User: The target is flavodoxin from Natranaerobius trueperi: MNLIITREGGNKVKSSEILVVYYSLEGNTELISTMLRDKLNCDLLKIEPQKKERKGTLSKYIWGGKQVFLKEEPELKPYTLNPEDYQFLFIGTPVWAGSYTPPIRTFLKKHAIKEKEIALFCCQKGHSVSTLDSLETLLSKDNNNVLHKGDFYEPNSKYLYDVRKQVETYIRNVITKTTIKNFSY
The starting minibinder is: RRRRRRRRRRRRELERLLRRVERQLRRARRRARSGGGSSRSVRRRIARLTFVIILLAIELSSI

Predicted structure:
């Protein structure tokens, strides 16, 4: 089944069991997601709402003011990757008013994400902290195991080298938390 | 100099962990064959151990 377990294939193995899924409005989450994909050599799924954002002024009113509802479930543009086919999901979202975003809500309701290993990440501009806890609570209801949660502050405003180091640290933390759990007998 | 030493230490740590996880996966797969092997708990453990091996292999290849 998963041939990547062999030591001979390890250094050139595609991570066919890993998917990075994200929504991004301003490119911050996309930057982190792209770096994860490159480091993990895995599949990448960008989700987008079917209805595009409105023009700047009207869009700010609708998105800025109405995004506090956060319970909206917009239709998504079609995609072909099925998250149910993967053992591990990295799920990334911007932080809007301290919460995750409606496109991510639709995605999570659209798919039977159950019994998966999950790592979460978000990009924020000063609204920490409970966003990923809310996602963890939601995902845990379906027996998913959320191994790690990572918070990236405005990565687009930083030197790319520093962002890459943060992503490397995030990946190491995922590995560490996974291995600690497996050795805790 | 200091970075080179840290990379060698990191590589040895990851290799040790990989061997431990591979043993646990082999043990879990034997348990799955010998009896109540299709339980959700056993399948989840096999999936988790497989995932750890994938991530460790990726990290090792990047060092």
């Amino acid at each position: 089944m998963n041939l990547i377990i062999t030591r001979e294939g390890g250094n050139k193995v595609k991570s066919s069991e890993i998917l990075v899924v994200y929504y991004s409005l301003e490119g911050n989450t996309e930057l982190i997601s792209t770096m994860l994909r490159d480091k993990l050599n895995c599949d990448l799924l960008k989700i987008e709402p079917q209805k595009k954002e409105r023009k700047g002024t009207l869009s700010k009113y609708i998105w800025g003011g109405k995004q506090v509802f956060l319970k909206e479930e917009p239709e998504l543009k079609p995609y072909t990757l099925n998250p149910e086919d993967y053992q591990f999901l990295f799920i990334g979202t911007p932080v809007w008013a301290g919460s995750y975003t409606p496109p991510i809500r639709t995605f999570l309701k659209k798919h039977a994400i159950k019994e998966k290993e999950i790592a979460l990440f978000c990009c924020q501009k000063g609204h920490s902290v409970s966003t990923l806890d809310s996602l963890e609570t939601l995902l845990s209801k379906d027996n998913n195991n959320v191994l790690h949660k990572g918070d990236f502050y405005e990565p687009n405003s930083k030197y790319l080298y520093d962002v890459r180091k943060q992503v490397e640290t995030y990946i190491r933390n995922v590995i560490t938390k996974t291995t600690i759990k497996n050795f805790s007998y | 100099r200091r970075r080179r030493r840290r990379r060698r230490r990191r590589r040895r740590e990851l290799e040790r962990l990989l061997r431990r996880v591979e043993r646990q996966l082999r043990r879990a797969r034997r348990r799955a064959r010998s009896g109540g092997g299709s339980s959700r708990s056993v399948r989840r453990r096999i999936a988790r151990l497989t995932f750890v091996i994938i991530l460790l292999a990726i990290e090792l290849s990047s060092i």
What is the site like?

Expert: It includes a helical stretch of the target bearing I171, V174, I175, T178, T179 and F183, the strand residues I18, F88 and F90, and loop residues such as N11 and V13. Charge comes from K39, E115, E117, E168 and R172, among others. All structures and outcomes here come from computed predictions, not from measured affinities. The starting binder has two helices, is rich in arginine and has no reliable placement on the target.

User: What does I58V do in the binder's second helix?

Expert: Predicted binding is about the same. Valine keeps the branched, nonpolar character with one carbon fewer, and neither version docks convincingly. The starting design remains the baseline, meaning the best design so far, from which each mutant is made.

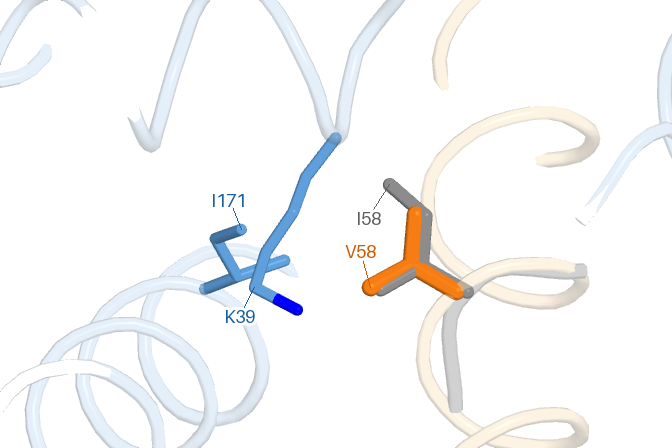
I58V near target K39 and I171, with the old binder laid onto the new pose, the old side chain gray, the new one orange and target residues blue. Dashes in these pictures mark polar contacts in a single prediction; only those that persist from model to model count as bonds in the text.

User: And R3P, in the first helix?

Expert: The calculation has no real preference. Proline is often tolerated in a helix's opening turn, but the pose is too uncertain to offer an explanation.

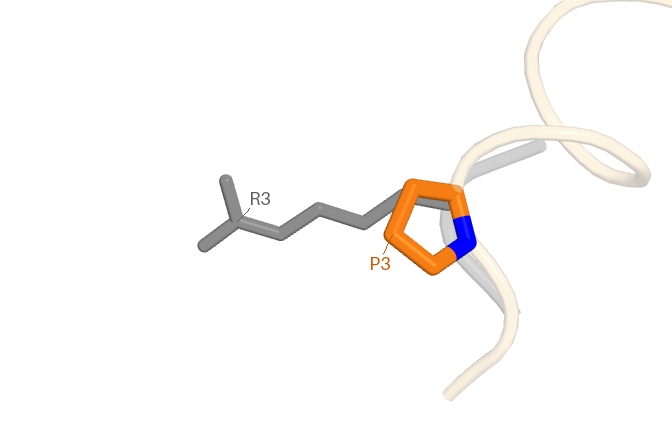
R3P, with the old binder laid onto the new pose and no target residue near enough to draw.

User: What about R29V in the first helix with V52Y in the second?

Expert: Predicted binding hardly changes. Removing a charge and adding an aromatic ring at these positions leaves the placement unresolved.

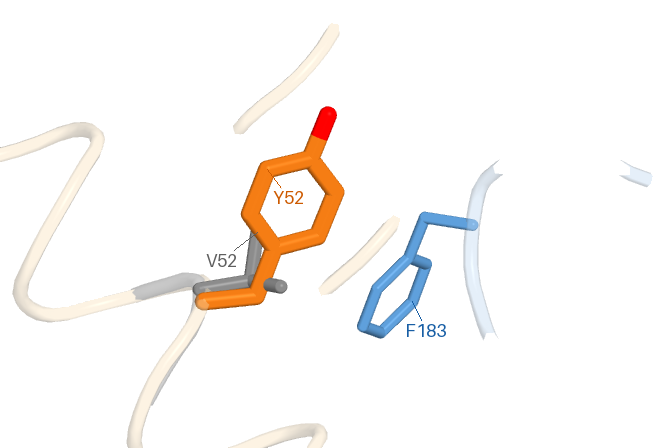
V52Y beside target F183, with the old binder overlaid on the new pose.

User: How does S61A fare, near the second helix's end?

Expert: It is neither favored nor disfavored. Alanine generally suits helices better than serine, yet no dependable pose emerges.

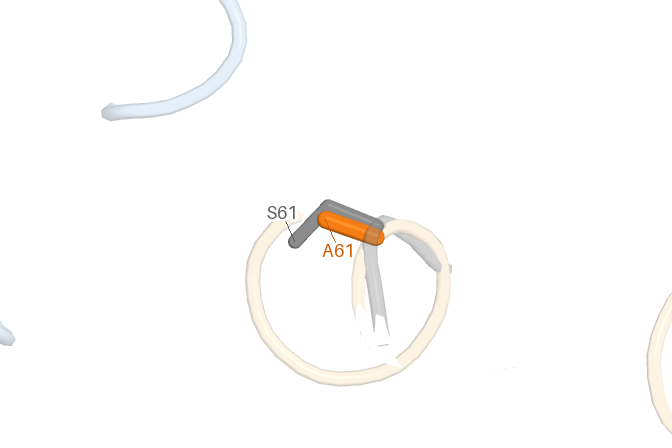
S61A, with the old binder overlaid on the new pose and no target residue within drawing range.

User: What happens with F51R, midway along the second helix?

Expert: Predicted binding is weaker. Trading an aromatic ring for another positive charge may remove useful nonpolar surface, though neither design has trustworthy contacts to confirm that.

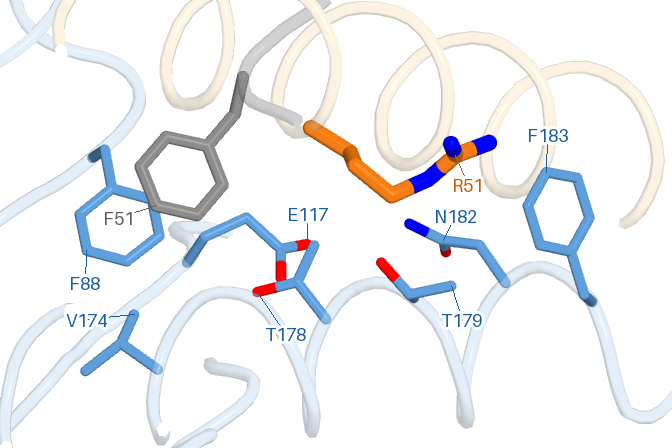
F51R among target residues including F88, E117, V174 and T178.

User: And R3H, R10Q and R20E in the first helix, with E59S in the second?

Expert: This mutant comes out level with the baseline. It lowers the net positive charge, but where the binder sits remains unclear.

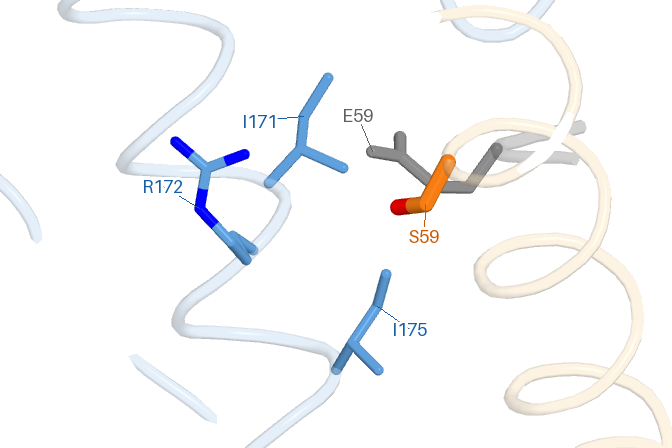
E59S near target I171, R172 and I175.

User: What does R45A do in the second helix?

Expert: Predicted binding is essentially unchanged. Trimming this long, charged side chain does not settle the pose, and the starting design is still the baseline.

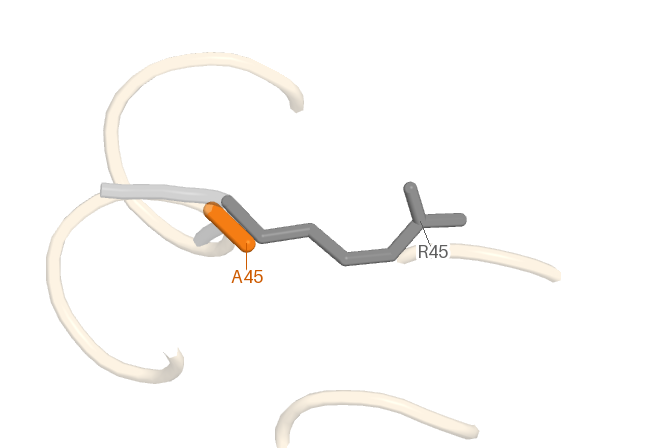
R45A, with the old binder laid onto the new pose and no target residue close enough to show.

User: What about I54F, in the same helix?

Expert: Predicted binding is far stronger. The isoleucine version has no reliable placement, whereas this mutant docks with F54 against target V13 and I18. The larger, flat ring plausibly covers these nonpolar side chains better than isoleucine can. I54F enters the baseline.

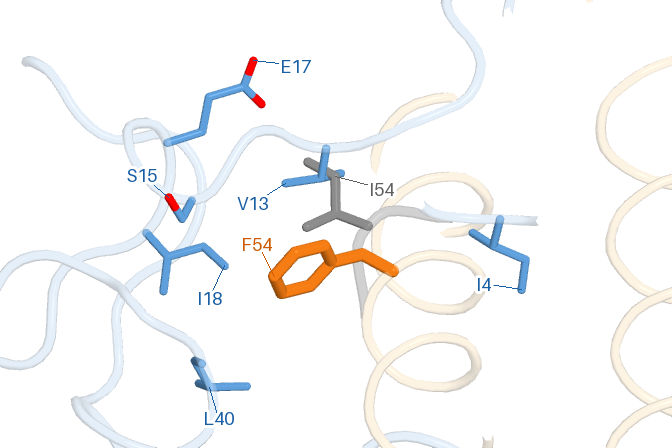
I54F among target residues including V13, S15, I18 and L40.

User: And T50L, one turn earlier?

Expert: The calculation favors it. Binder T50 rests against target K12 and V13, while L50 lies against N11. Elsewhere, binder L17 gains contact with target T179. Leucine is a better helix former than threonine and may help seat the binder, although the contacts alone give no clear reason. T50L is carried forward.

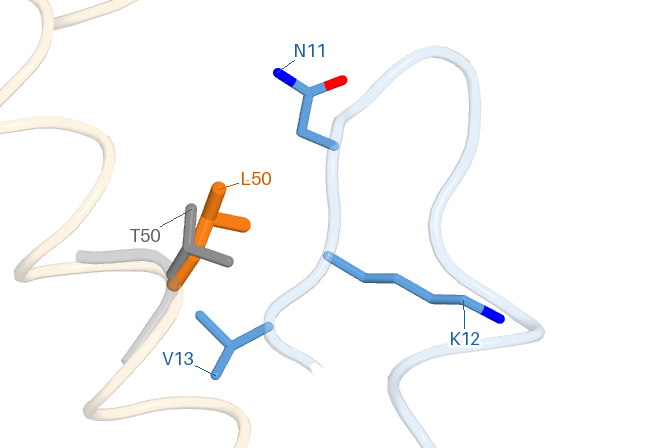
T50L beside target N11, K12 and V13.

User: How do R29Q in the first helix and L49A in the second fare?

Expert: Together they make predicted binding stronger. Binder R29 grazes target G10 and N11, and Q29 grazes only N11. Binder position 49 switches from target N182 to F183. Meanwhile, binder R20 trades its packing against target F183 for a hydrogen bond to that residue's backbone and contacts with T179 and S184. The small alanine may leave room for the target's ring, but neither substitution is tested alone. Both join the baseline.

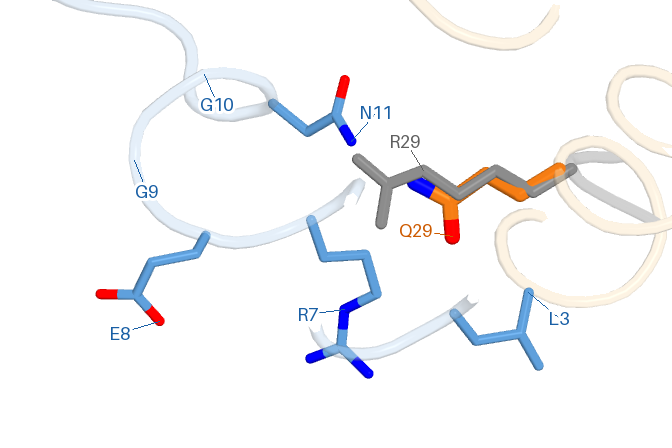
R29Q near target residues including E8, G10 and N11.

User: What about R20Y in the first helix, with A49L, V52F and L55E in the second?

Expert: This mutant is heavily disfavored by the calculation. In the baseline, binder R20 and A49 engage target F183, V52 meets target T178, and L55 nestles against target I171, V174 and I175. The mutant has no credible pose. Placing glutamate on that nonpolar patch is a likely cost, though crowding by the larger residues at 49 and 52 could contribute. None of the substitutions is kept.

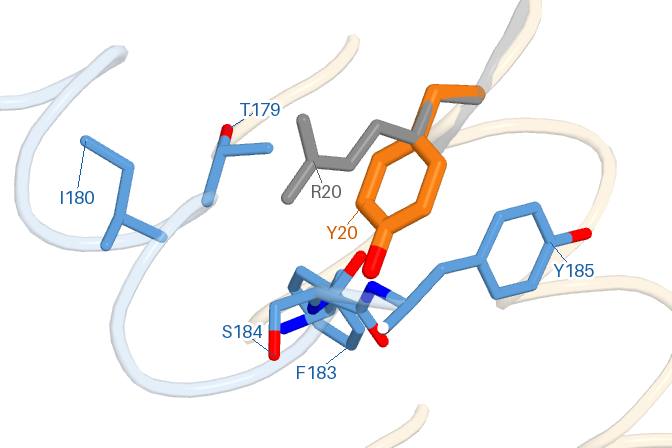
R20Y near target T179, F183 and S184, with the mutant laid onto the baseline's pose.

User: And R44K, R45N, V52L and L55N, all in the second helix?

Expert: Predicted binding is much weaker. Binder R44 in the baseline forms a salt bridge with target E117 and hydrogen bonds to the backbone of K116 and N143, while R45 bonds to the backbone of target N182. With the substitutions, the binder can no longer be placed reliably. Lysine and asparagine may fail to reproduce arginine's reach and bonding, and L52 may fit differently against target T178. Position 55 again turns polar, which is suggestive without isolating the cause. The baseline stands.

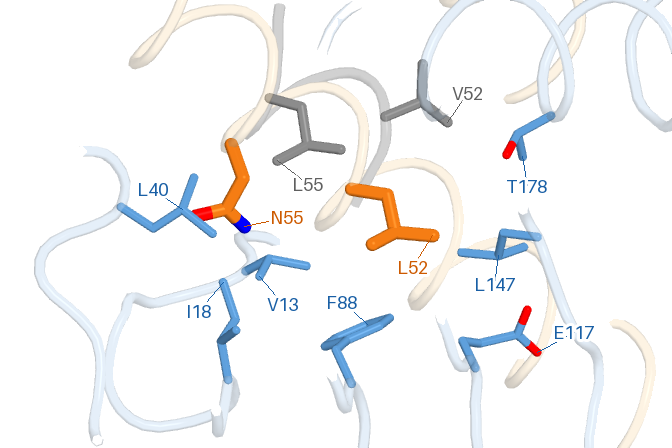
L55N and V52L, with the mutant laid onto the baseline's pose, among target residues including I18, L40, F88 and T178.

User: What do L17Q, R20I and E22Q in the first helix do with L56I in the second?

Expert: The combination is favored by the calculation. Binder L17 only brushes the target helix, whereas Q17 hydrogen bonds to its T176 and leans on T179. Binder I20 gives up arginine's backbone bond but lies against target T179 and F183, a reasonable setting for a nonpolar side chain. Position 22 makes no lasting contact either way, and position 56 stays on target I175.

Elsewhere, binder R40 reaches target E115 and V52 reaches target I175, while binder E59 comes near the like-charged target E168. A closer fit along the target helix may explain the gain, with no single substitution able to claim it. All four are carried forward.

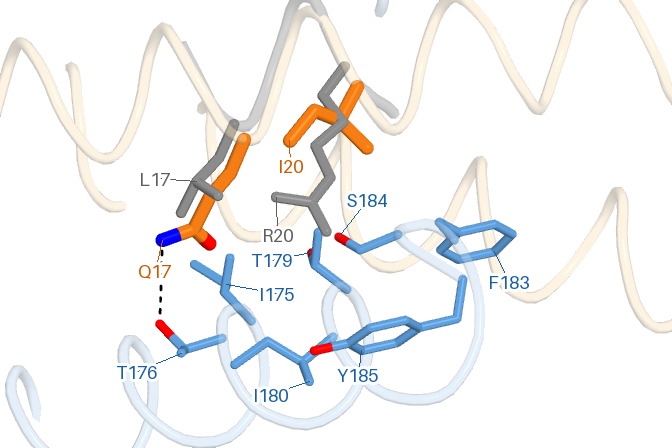
R20I and L17Q near target residues including I175, T176, T179 and F183.

User: How about S41E, R45I, A47R and L50T in the second helix?

Expert: Predicted binding becomes weaker. Binder I45 loses arginine's bond to the target N182 backbone and only skims F183, and T50 loses leucine's contact with target N11. Binder R47 meets target Q87, replacing alanine's faint contacts with V13 and F88, while position 41 stays uninvolved. Binder F54 gains target I5, but binder Q17, R40 and R44 lose interactions. The losses at 45 and 50 are plausible causes, the latter agreeing with T50L alone. The baseline is unchanged.

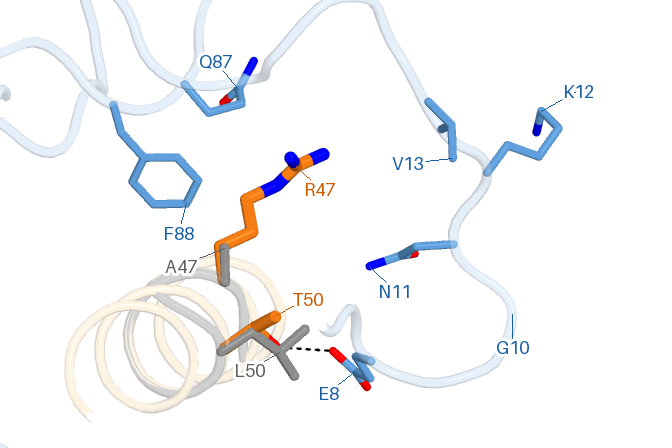
L50T and A47R near target residues including N11, V13, Q87 and F88.

User: And R10E and Q17L in the first helix, with I58V and S62G in the second?

Expert: The calculation rates this mutant about equal to the baseline. Binder E10 replaces a like-charge approach to target R172 with a salt bridge. However, binder L17 keeps target T179 without the bond to T176, and G62 loses serine's bond to target K39. Binder V58 touches target K39 and L40 as isoleucine does. Gains and losses may cancel, or each may be small. The mutant is not adopted.

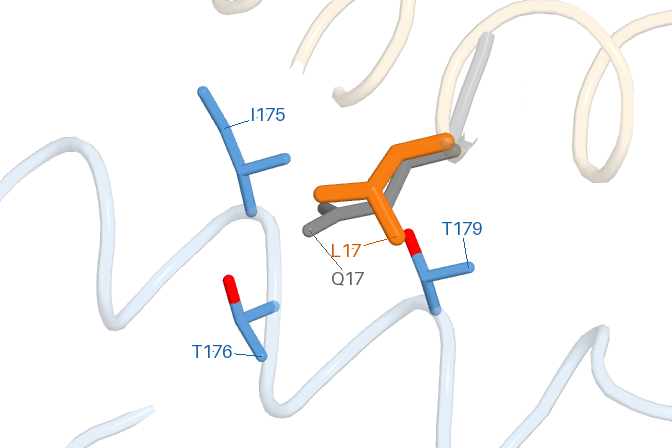
Q17L beside target I175, T176 and T179.

User: What happens with V21A in the first helix and F54V in the second?

Expert: Predicted binding is far weaker. Binder A21 loses valine's contacts with target T179 and F183, and the pose shifts, with V54 meeting target L3 and I5 instead of V13 and I18. Binder R45 and R48 leave target F183, and Q17 leaves target T179. New contacts with target M1, Y185 and the T179 backbone apparently do not compensate. The result fits a need for the ring at 54, although shrinking position 21 may also matter. Neither substitution is kept.

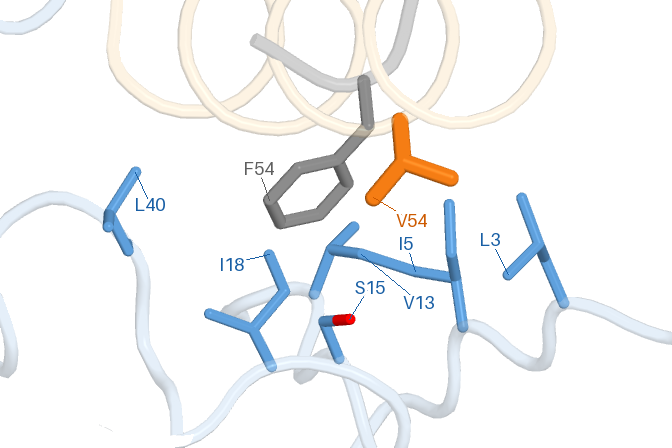
F54V among target residues including L3, I5, V13 and I18.

User: Which design is best overall?

Expert: The baseline carrying L17Q, R20I, E22Q, R29Q, L49A, T50L, I54F and L56I is best, with a confidently modelled interface and far stronger predicted binding than the start.
Its sequence is: RRRRRRRRRRRRELERQLRIVQRQLRRAQRRARSGGGSSRSVRRRIARALFVIFLIAIELSSI

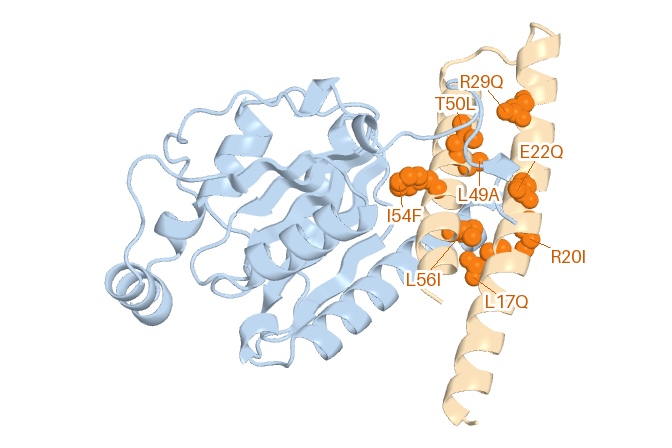
The whole final complex, with the target pale blue, the binder pale orange and side chains that differ from the start as orange spheres.

User: What does this target want from a binder?

Expert: The predictions favor a nonpolar face on the second helix. The clearest evidence is for phenylalanine at 54, against target V13 and I18, followed by leucine at 50. Binder F51 lies among target V13, I18, F88, F90 and L147, while aliphatic V52, L55 and I56 cover the target helix around I175. Binder I20, V21 and the small A49 gather around target F183, though their support comes from combined substitutions.

Around this core, the favored model places binder R40, R44 and R48 against target E115 and E117, bonds binder R44 and R45 to the target backbone, and pairs binder E59 with target K39 and R172. The individual worth of these polar contacts is less certain.

The calculation disfavors arginine at 51, along with combinations that make 55 polar, shrink 21 and 54 together, or replace the backbone-binding arginines of the docked design.